# Shaping a nanobody against an Aspergillus CSD domain-containing protein

Target sequence: MPQGVVVFFDPQGYGVISQDSSEQKFPFYGTDIVVGEDEEPSFPHPTTKVQFEVEEQDGQKLAVKIKFIN

Starting nanobody sequence: QVQLQESGGGLVQAGGSLRLSCAASGNISSFNFVGWYRQAPGKERELVAGIYSSGDTYYADSVKGRFTISRDNAKNTVYLQMNSLKPEDTAVYYCAVILVNPRNLADLYEYWGQGTQVTVSS

Structure prediction before any mutation:
């Protein structure tokens, strides 16, 4: 499962994740962040560590099912 | 290409203040995000404070109420005012900017300064 860090997240609800191993960048939307049952949602500031999946939509690869990690 | 130069670091006693400056070669108001980061020995680099192009700001919990980020567009400079400094604030402080291509969000640029040392003695 890919892991990376948030590079940027605009308060309007879009951002970019950089994958740790490749430094490949994936756009994401805030609505694709998943929150655990006992977790408060938090703003994905730059350097936030995440795990995610990659989906291809309309020729673009997006990060989806994004979970904050430690 | 953007070049960043930090200044204002140094040695200060606990309870003191410092103001860091980050001078940019480009138009600072055009960046999507400008942040101050710090890294202490044996620790990961952490985001301390940031300012978005909208003017919205972010502060880490450990510095809220003590640090203030600001920008001066005429001087192309971002400042970090650090008050009530503690020994745990000791670190190398880095300025960084993020510029996002609005036509392709995966095509973004990060520019980093070389860092300035801040040392807070007890």
């Amino acid at each position: 499962m890919p892991q990376g860090v948030v590079v940027f997240f605009d308060p309007q609800g879009y951002g970019v994740i950089s994958q740790d191993s490749s430094e490949q960048k994936f756009p994401f939307y805030g609505t694709d962040i998943v929150v655990g049952e006992d977790e408060e949602p938090s703003f994905p500031h730059p350097t936030t560590k995440v795990q995610f999946e990659v989906e291809e939509q309309d020729g673009q690869k997006l990060a989806v099912k994004i979970k904050f990690i430690n | 290409q953007v070049q960043l130069q930090e200044s204002g670091g140094g040695l200060v006693q606990a309870g003191g203040s410092l103001r860091l400056s980050c001078a940019a070669s480009g138009n600072i108001s055009s960046f999507n995000f400008v942040g101050w980061y710090r890294q202490a020995p044996g620790k990961e680099r952490e985001l301390v404070a940031g300012i978005y192009s909208s003017g919205d700001t972010y502060y880490a919990d450990s510095v809220k109420g003590r640090f203030t980020i600001s920008r001066d567009n005429a001087k192309n400079t971002v400042y970090l005012q650090m008050n009530s400094l503690k020994p745990e604030d000791t670190a190398v402080y880095y300025c960084a900017v993020i510029l996002v291509n609005p036509r392709n969000l995966a095509d973004l640029y990060e520019y980093w300064g070389q860092g300035t040392q801040v040392t807070v003695s007890s």

The target is a CSD domain-containing protein from Aspergillus, and the binder is a 122-residue nanobody (VHH). Residues are numbered sequentially along each chain, not by an antibody scheme.

The site lies mainly on the target's strands, where V7, F8, Y14, V16 and P27 offer a largely nonpolar surface alongside the charged K25. In the starting design, all three binder CDR loops meet target F8, while CDR1, CDR2 and the framework also reach the stretch from target F43 to P46. All structures and binding outcomes here are computational estimates, and none has been measured. Each trial is compared with the current lead, initially the starting design.

## Trial 1: N32S + Y58F

Engineered into the current lead, N32S + Y58F is predicted to preserve binding. In CDR1, serine touches target F8 as asparagine does. In CDR2, phenylalanine keeps target H45 and adds P46, while binder V100 gains target Y14. Neither the amide nor the tyrosine hydroxyl seems essential here, but the pair is not kept.

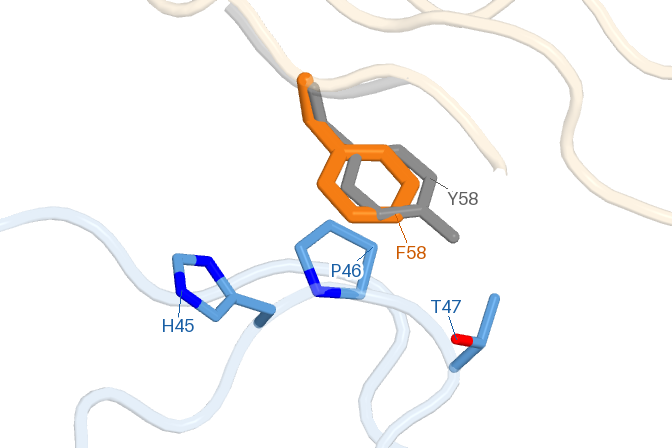
Y58F near target H45, P46 and T47, with the old binder laid onto the new pose (old side chain gray, new one orange, target residues blue). In every panel, a dashed line is a polar contact in that particular model; the description keeps to bonds found in a majority of the models.

## Trial 2: N32R

With N32R included, the binder is expected to underperform the current lead. Binder N32 rests against target F8, whereas the arginine variant cannot be placed reliably. Since serine is tolerated in trial 1, a long, charged side chain may be a poor fit beside this ring.

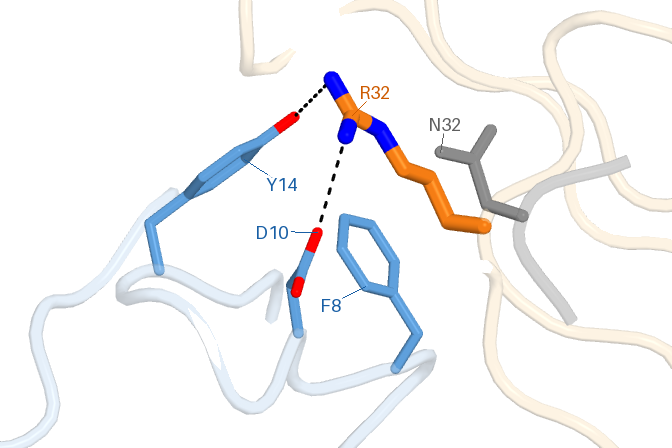
N32R with target F8, D10 and Y14.

## Trial 3: F33V + Y58L

Carrying F33V + Y58L, the modelled complex appears as stable as the current lead. Valine in CDR1 keeps target F8 but loses P46, and leucine keeps target H45 while adding F43. The binder shifts: its Y37 reaches target P46, its L47 meets target H45, and its Y52 hydrogen-bonds to the target F9 backbone, while its L108 leaves target K25. Gains and losses plausibly cancel, and the lead stands.

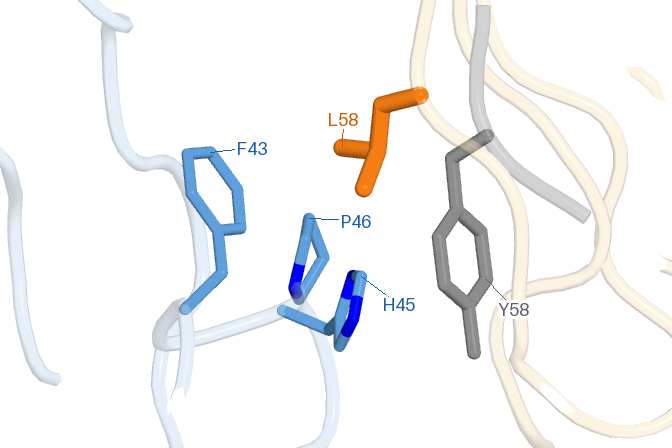
Y58L beside target F43, H45 and P46.

## Trial 4: L108E

The L108E variant is predicted to bind the target worse. This CDR3 leucine lies against target V7, V16 and K25, and with glutamate no dependable arrangement emerges. Although an acid could in principle pair with the lysine, burying a charge against two valines probably costs more than it returns.

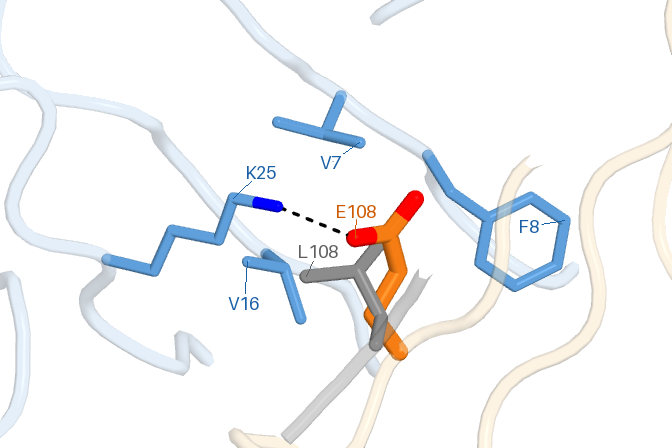
L108E among target V7, F8, V16 and K25.

## Trial 5: L105I

Given L105I, the variant is expected to equal the current lead. Leucine at this CDR3 position touches target Y14, and isoleucine extends the contact to V16 and P27, while binder L108 loses target K25. The two nonpolar isomers seem to serve similarly, and leucine stays.

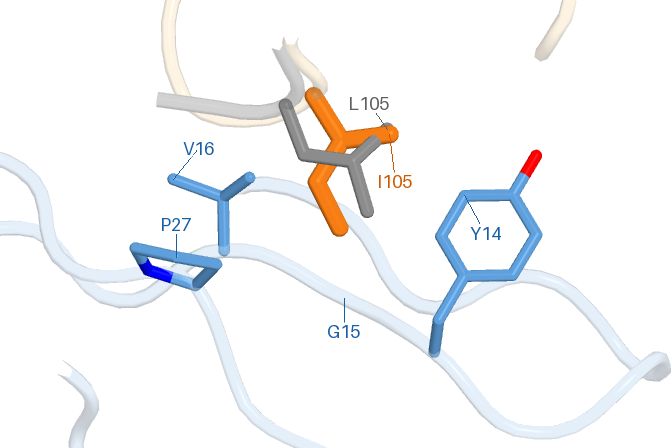
L105I with target Y14, V16 and P27.

## Trial 6: Y58R

Y58R leaves predicted binding essentially unchanged. Arginine retains the tyrosine's contact with target H45 and adds F43, and binder L108 again parts from target K25. The flat guanidinium group can lie against rings, which may let it stand in for tyrosine. The mutation is not carried forward.

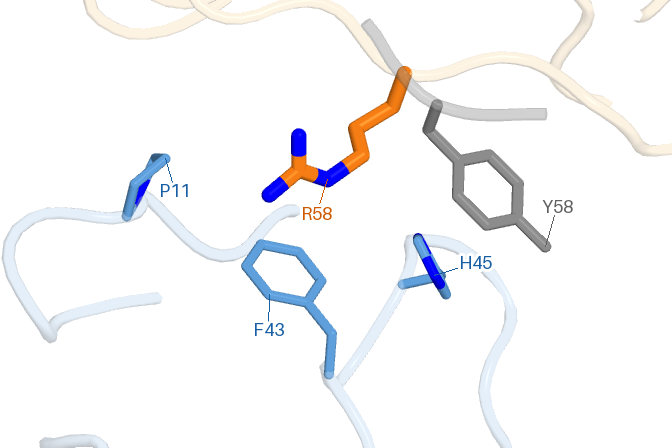
Y58R near target P11, F43 and H45.

## Trial 7: Y52L

Introduced into the current lead, Y52L tightens predicted binding. The CDR2 tyrosine touches target F8, P11 and F43, of which leucine keeps only F8. Elsewhere, however, binder Y58 gains target P46, and binder V100 and P102 gain target Y14. Removing the bulky ring may let neighbouring loops settle closer, so a residue's own contacts tell only part of the story. This variant becomes the current lead.

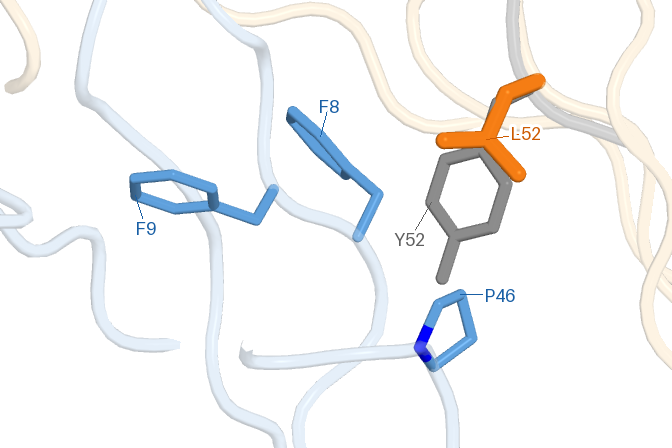
Y52L with target F8, F9 and P46, the old binder laid onto the new pose.

## Trial 8: N104G

As long as N104G is present, the binder is expected to trail the current lead. The CDR3 asparagine only grazes target Q60, and glycine only grazes target Y29, so contacts explain little. One possibility is that glycine makes the loop more flexible and costlier to order. Asparagine stays.

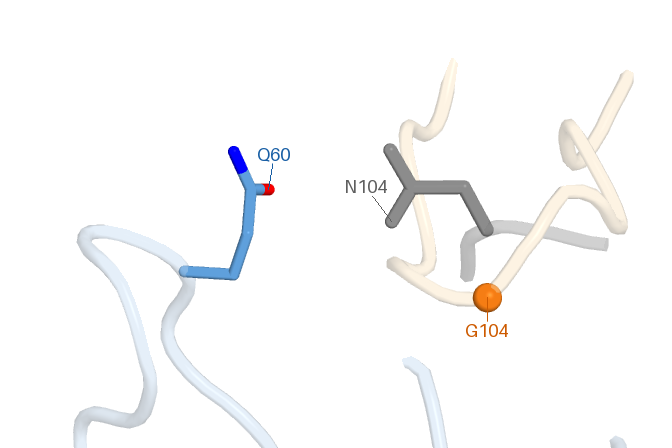
N104G and target Q60.

## Trial 9: I98T + E110D

With I98T + E110D, the computed complex appears more stable than the current lead. Both positions are in CDR3. Threonine, branched like isoleucine, keeps target V7, F8 and V16 but gives up K25. Aspartate preserves the glutamate's salt bridge to target K25 on a shorter side chain. Binder F33 gains target P46, and framework E44 comes against target D20 despite their like charges. This trial cannot divide the credit, and both mutations join Y52L in the lead.

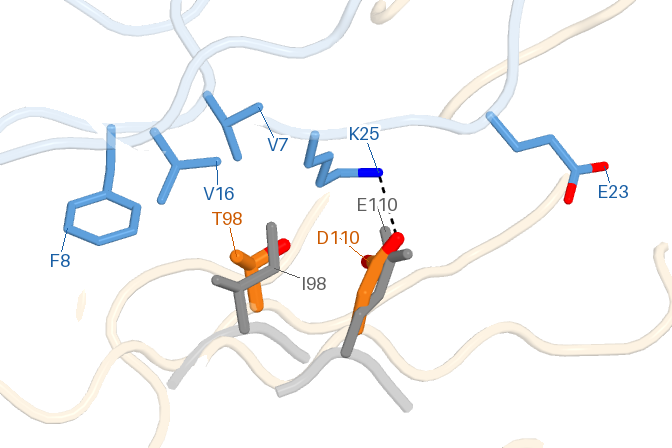
I98T + E110D with target V7, F8, V16, E23 and K25.

## Trial 10: L52Q

The L52Q variant is modelled to bind about as well as the current lead. Leucine now contacts target F8 and P46, whereas glutamine merely brushes F8 and F9. Binder N32 gains a hydrogen bond to target Y14 and binder Y58 reaches target T47, while framework contacts with target D20 and E23 lapse. Leucine stays, but the tie suggests that trial 7 owes more to losing tyrosine than to leucine's own contacts.

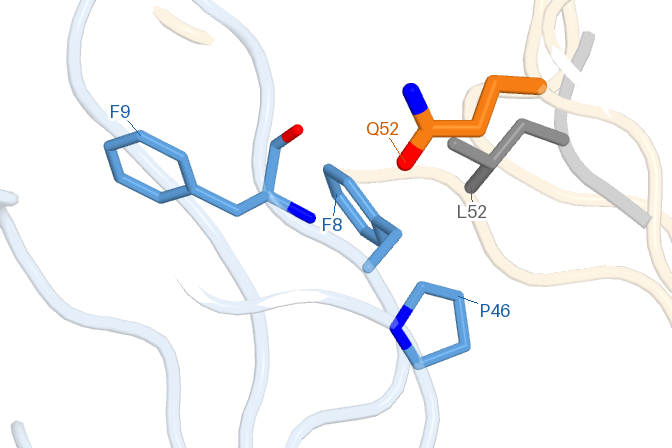
L52Q beside target F8, F9 and P46.

## Trial 11: L52P + Y58F

Given L52P + Y58F, the variant is expected to fall short of the current lead. Proline loses target F8 and P46 without finding a lasting partner. Phenylalanine cannot make the tyrosine's hydrogen bond to target H45 and sits on P46 and T47. Binder S54 gains target P11, but binder T98 loses target V7. Proline may distort CDR2, although the missing hydroxyl could also matter.

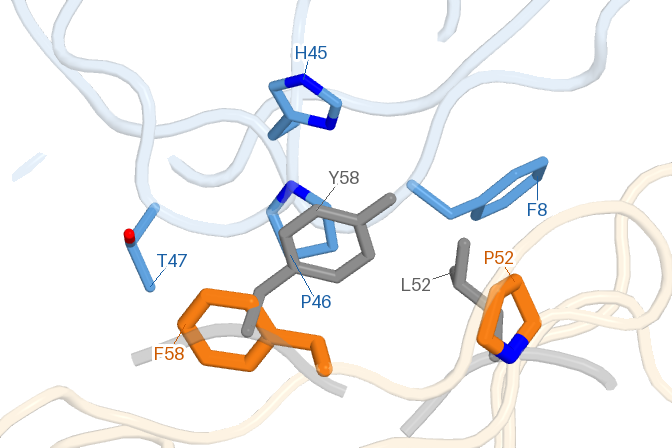
L52P + Y58F with target F8, H45, P46 and T47.

## Trial 12: A106Q

A106Q makes no clear difference to computed binding. Like alanine, glutamine at this CDR3 position touches target Q60. It adds a hydrogen bond to the target K61 backbone, but binder Y58 loses its bond to target H45. The exchange appears even, and alanine stays.

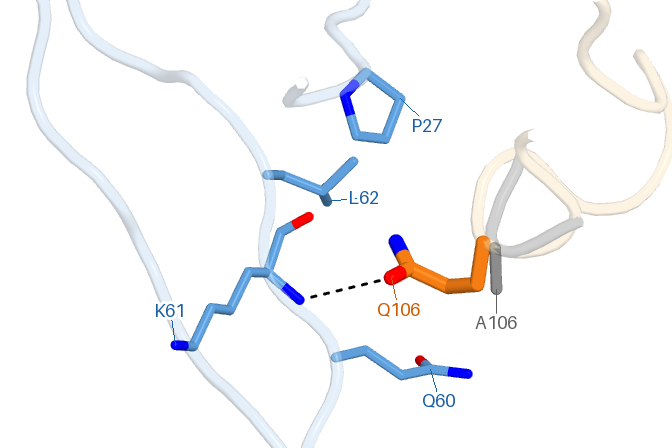
A106Q near target P27, Q60, K61 and L62.

## Trial 13: F33I + L105R

Built into the current lead, F33I + L105R greatly loosens predicted binding. In the lead, binder F33 covers target V7, F8 and P46, and binder L105 covers target Y14, P27 and Y29. The variant has no trustworthy placement. Losing a ring from one patch or adding charge to the other could be responsible, and the pair is dropped.

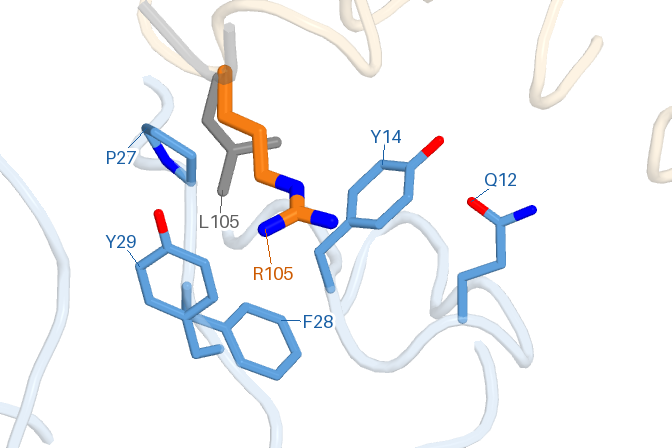
L105R with target Y14, P27 and Y29.

## Trial 14: L99S

With L99S included, the binder is predicted to outbind the current lead. This CDR3 leucine has no consistent target contact, and serine only skims target F8, so the effect is probably indirect. Binder N32 gains a hydrogen bond to target Y14, and binder Y58 settles against target T47 and hydrogen-bonds to it. Framework E44 leaves the like-charged target D20, while framework R45 loses its packing against target E23. The smaller residue may allow the binder to seat differently. L99S joins the lead.

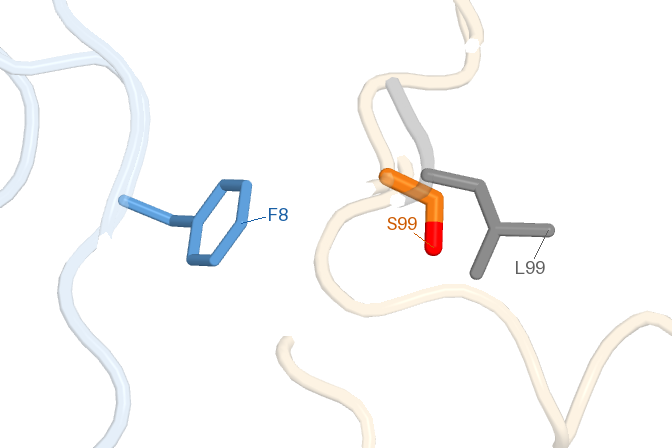
L99S and target F8.

## Trial 15: F33L + D110L

Carrying F33L + D110L, the modelled complex appears far less stable than the current lead. The pair removes both the ring that lies on target V7, F8 and P46 and the acid that pairs with target K25. No convincing binding geometry remains, and either loss, or both, could account for the result.

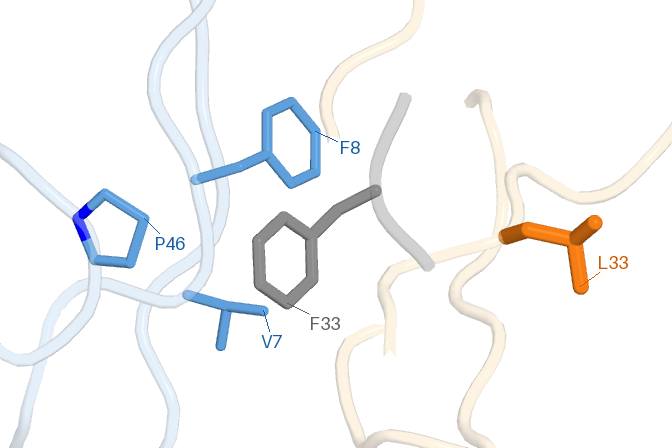
F33L with target V7, F8 and P46, the variant laid onto the earlier design's pose.

## Trial 16: D110E

The D110E variant is computed to bind the target worse. Both acids form the salt bridge with target K25, but with glutamate, binder N104 loses its hydrogen bond to target Q60. The shorter side chain may hold CDR3 in a more favorable position. This reversal isolates one mutation from trial 9 and suggests that E110D contributes to that gain. Aspartate stays.

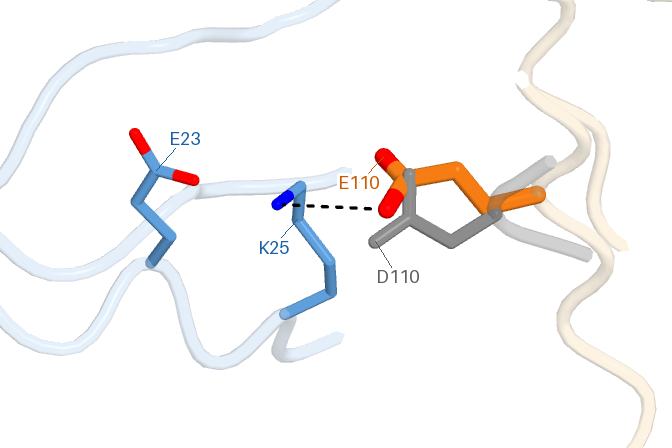
D110E beside target E23 and K25.

## Trial 17: A106S

Given A106S, the variant is expected to match the current lead. Serine keeps alanine's contact with target Q60, while binder N104 loses its hydrogen bond to that residue. The same loss accompanies a decline in trial 16, so that bond alone is unlikely to decide either result. The lead is unchanged.

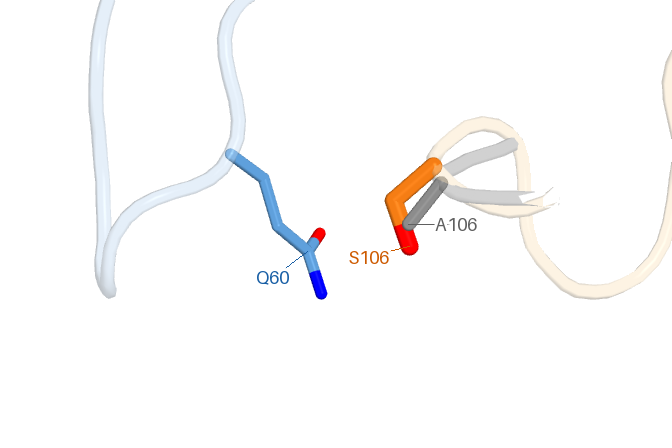
A106S and target Q60.

## Trial 18: A106N

A106N leaves predicted binding about where it is. Asparagine rests on target Q60, as alanine does, and its amide finds no new partner. The position seems to accept neutral polar side chains without benefiting from them, and alanine is retained.

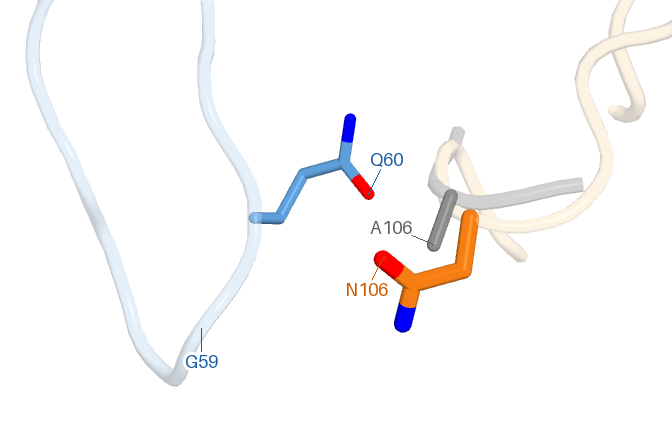
A106N near target G59 and Q60.

## Trial 19: P102A + L105H

Engineered into the current lead, P102A + L105H sharply weakens predicted binding. In the lead, binder P102 lies against target Y14, and binder L105 against target P27 and Y29. The variant's position on the target is too uncertain to interpret. Alanine may relax a loop that proline stiffens, and histidine may be too polar to replace leucine, but these effects are not separated.

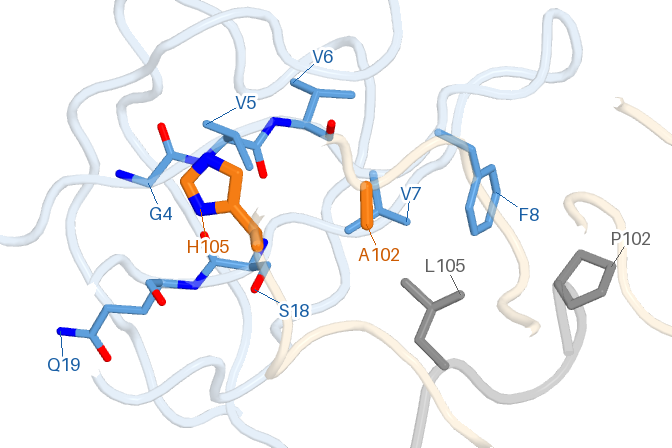
P102A + L105H with target G4 through F8, S18 and Q19, the variant laid onto the earlier design's pose.

## The final design

The best design is the lead from trial 14, carrying Y52L + I98T + L99S + E110D. It is predicted to bind far better than the start, with moderate confidence in the modelled interface.

Final sequence: QVQLQESGGGLVQAGGSLRLSCAASGNISSFNFVGWYRQAPGKERELVAGILSSGDTYYADSVKGRFTISRDNAKNTVYLQMNSLKPEDTAVYYCAVTSVNPRNLADLYDYWGQGTQVTVSS

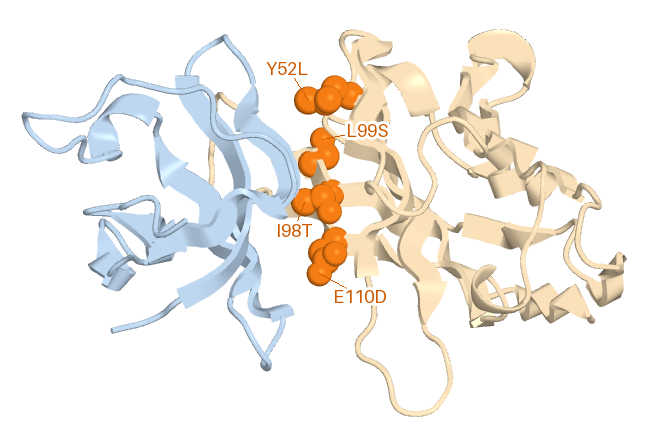
The whole final complex, with the target pale blue, the binder pale orange and side chains that differ from the start as orange spheres.

## What this target wants from a binder

The predictions favor largely nonpolar coverage of the target's strands. Binder F33 and T98 cover target V7 and F8, binder V100 and P102 meet target Y14, binder L105 lies on target P27 and Y29, and binder L108 spans target V16, K25 and P27. Aliphatic side chains suit binder positions 105 and 108. Phenylalanine is the cautious choice at 33, although that position is only ever changed alongside another and valine is tolerated in one pair.

Around this core, the models favor a short acid at binder position 110 facing target K25, leucine or glutamine over tyrosine at 52, and serine over leucine at 99. Binder N32, Y58 and N104 hydrogen-bond to target Y14, T47 and Q60, respectively, and framework R45 forms a salt bridge with target E23. Binder position 106 accepts several side chains, as does 58 in the starting background.

The predictions argue against arginine at binder position 32, glycine at 104 and glutamate at 108 or 110. Paired mutations also cast doubt on proline at 52. The largest predicted losses come from F33I + L105R, F33L + D110L and P102A + L105H, so the combinations most worth avoiding are those that alter a nonpolar contact while also making position 105 polar or removing the acid at 110.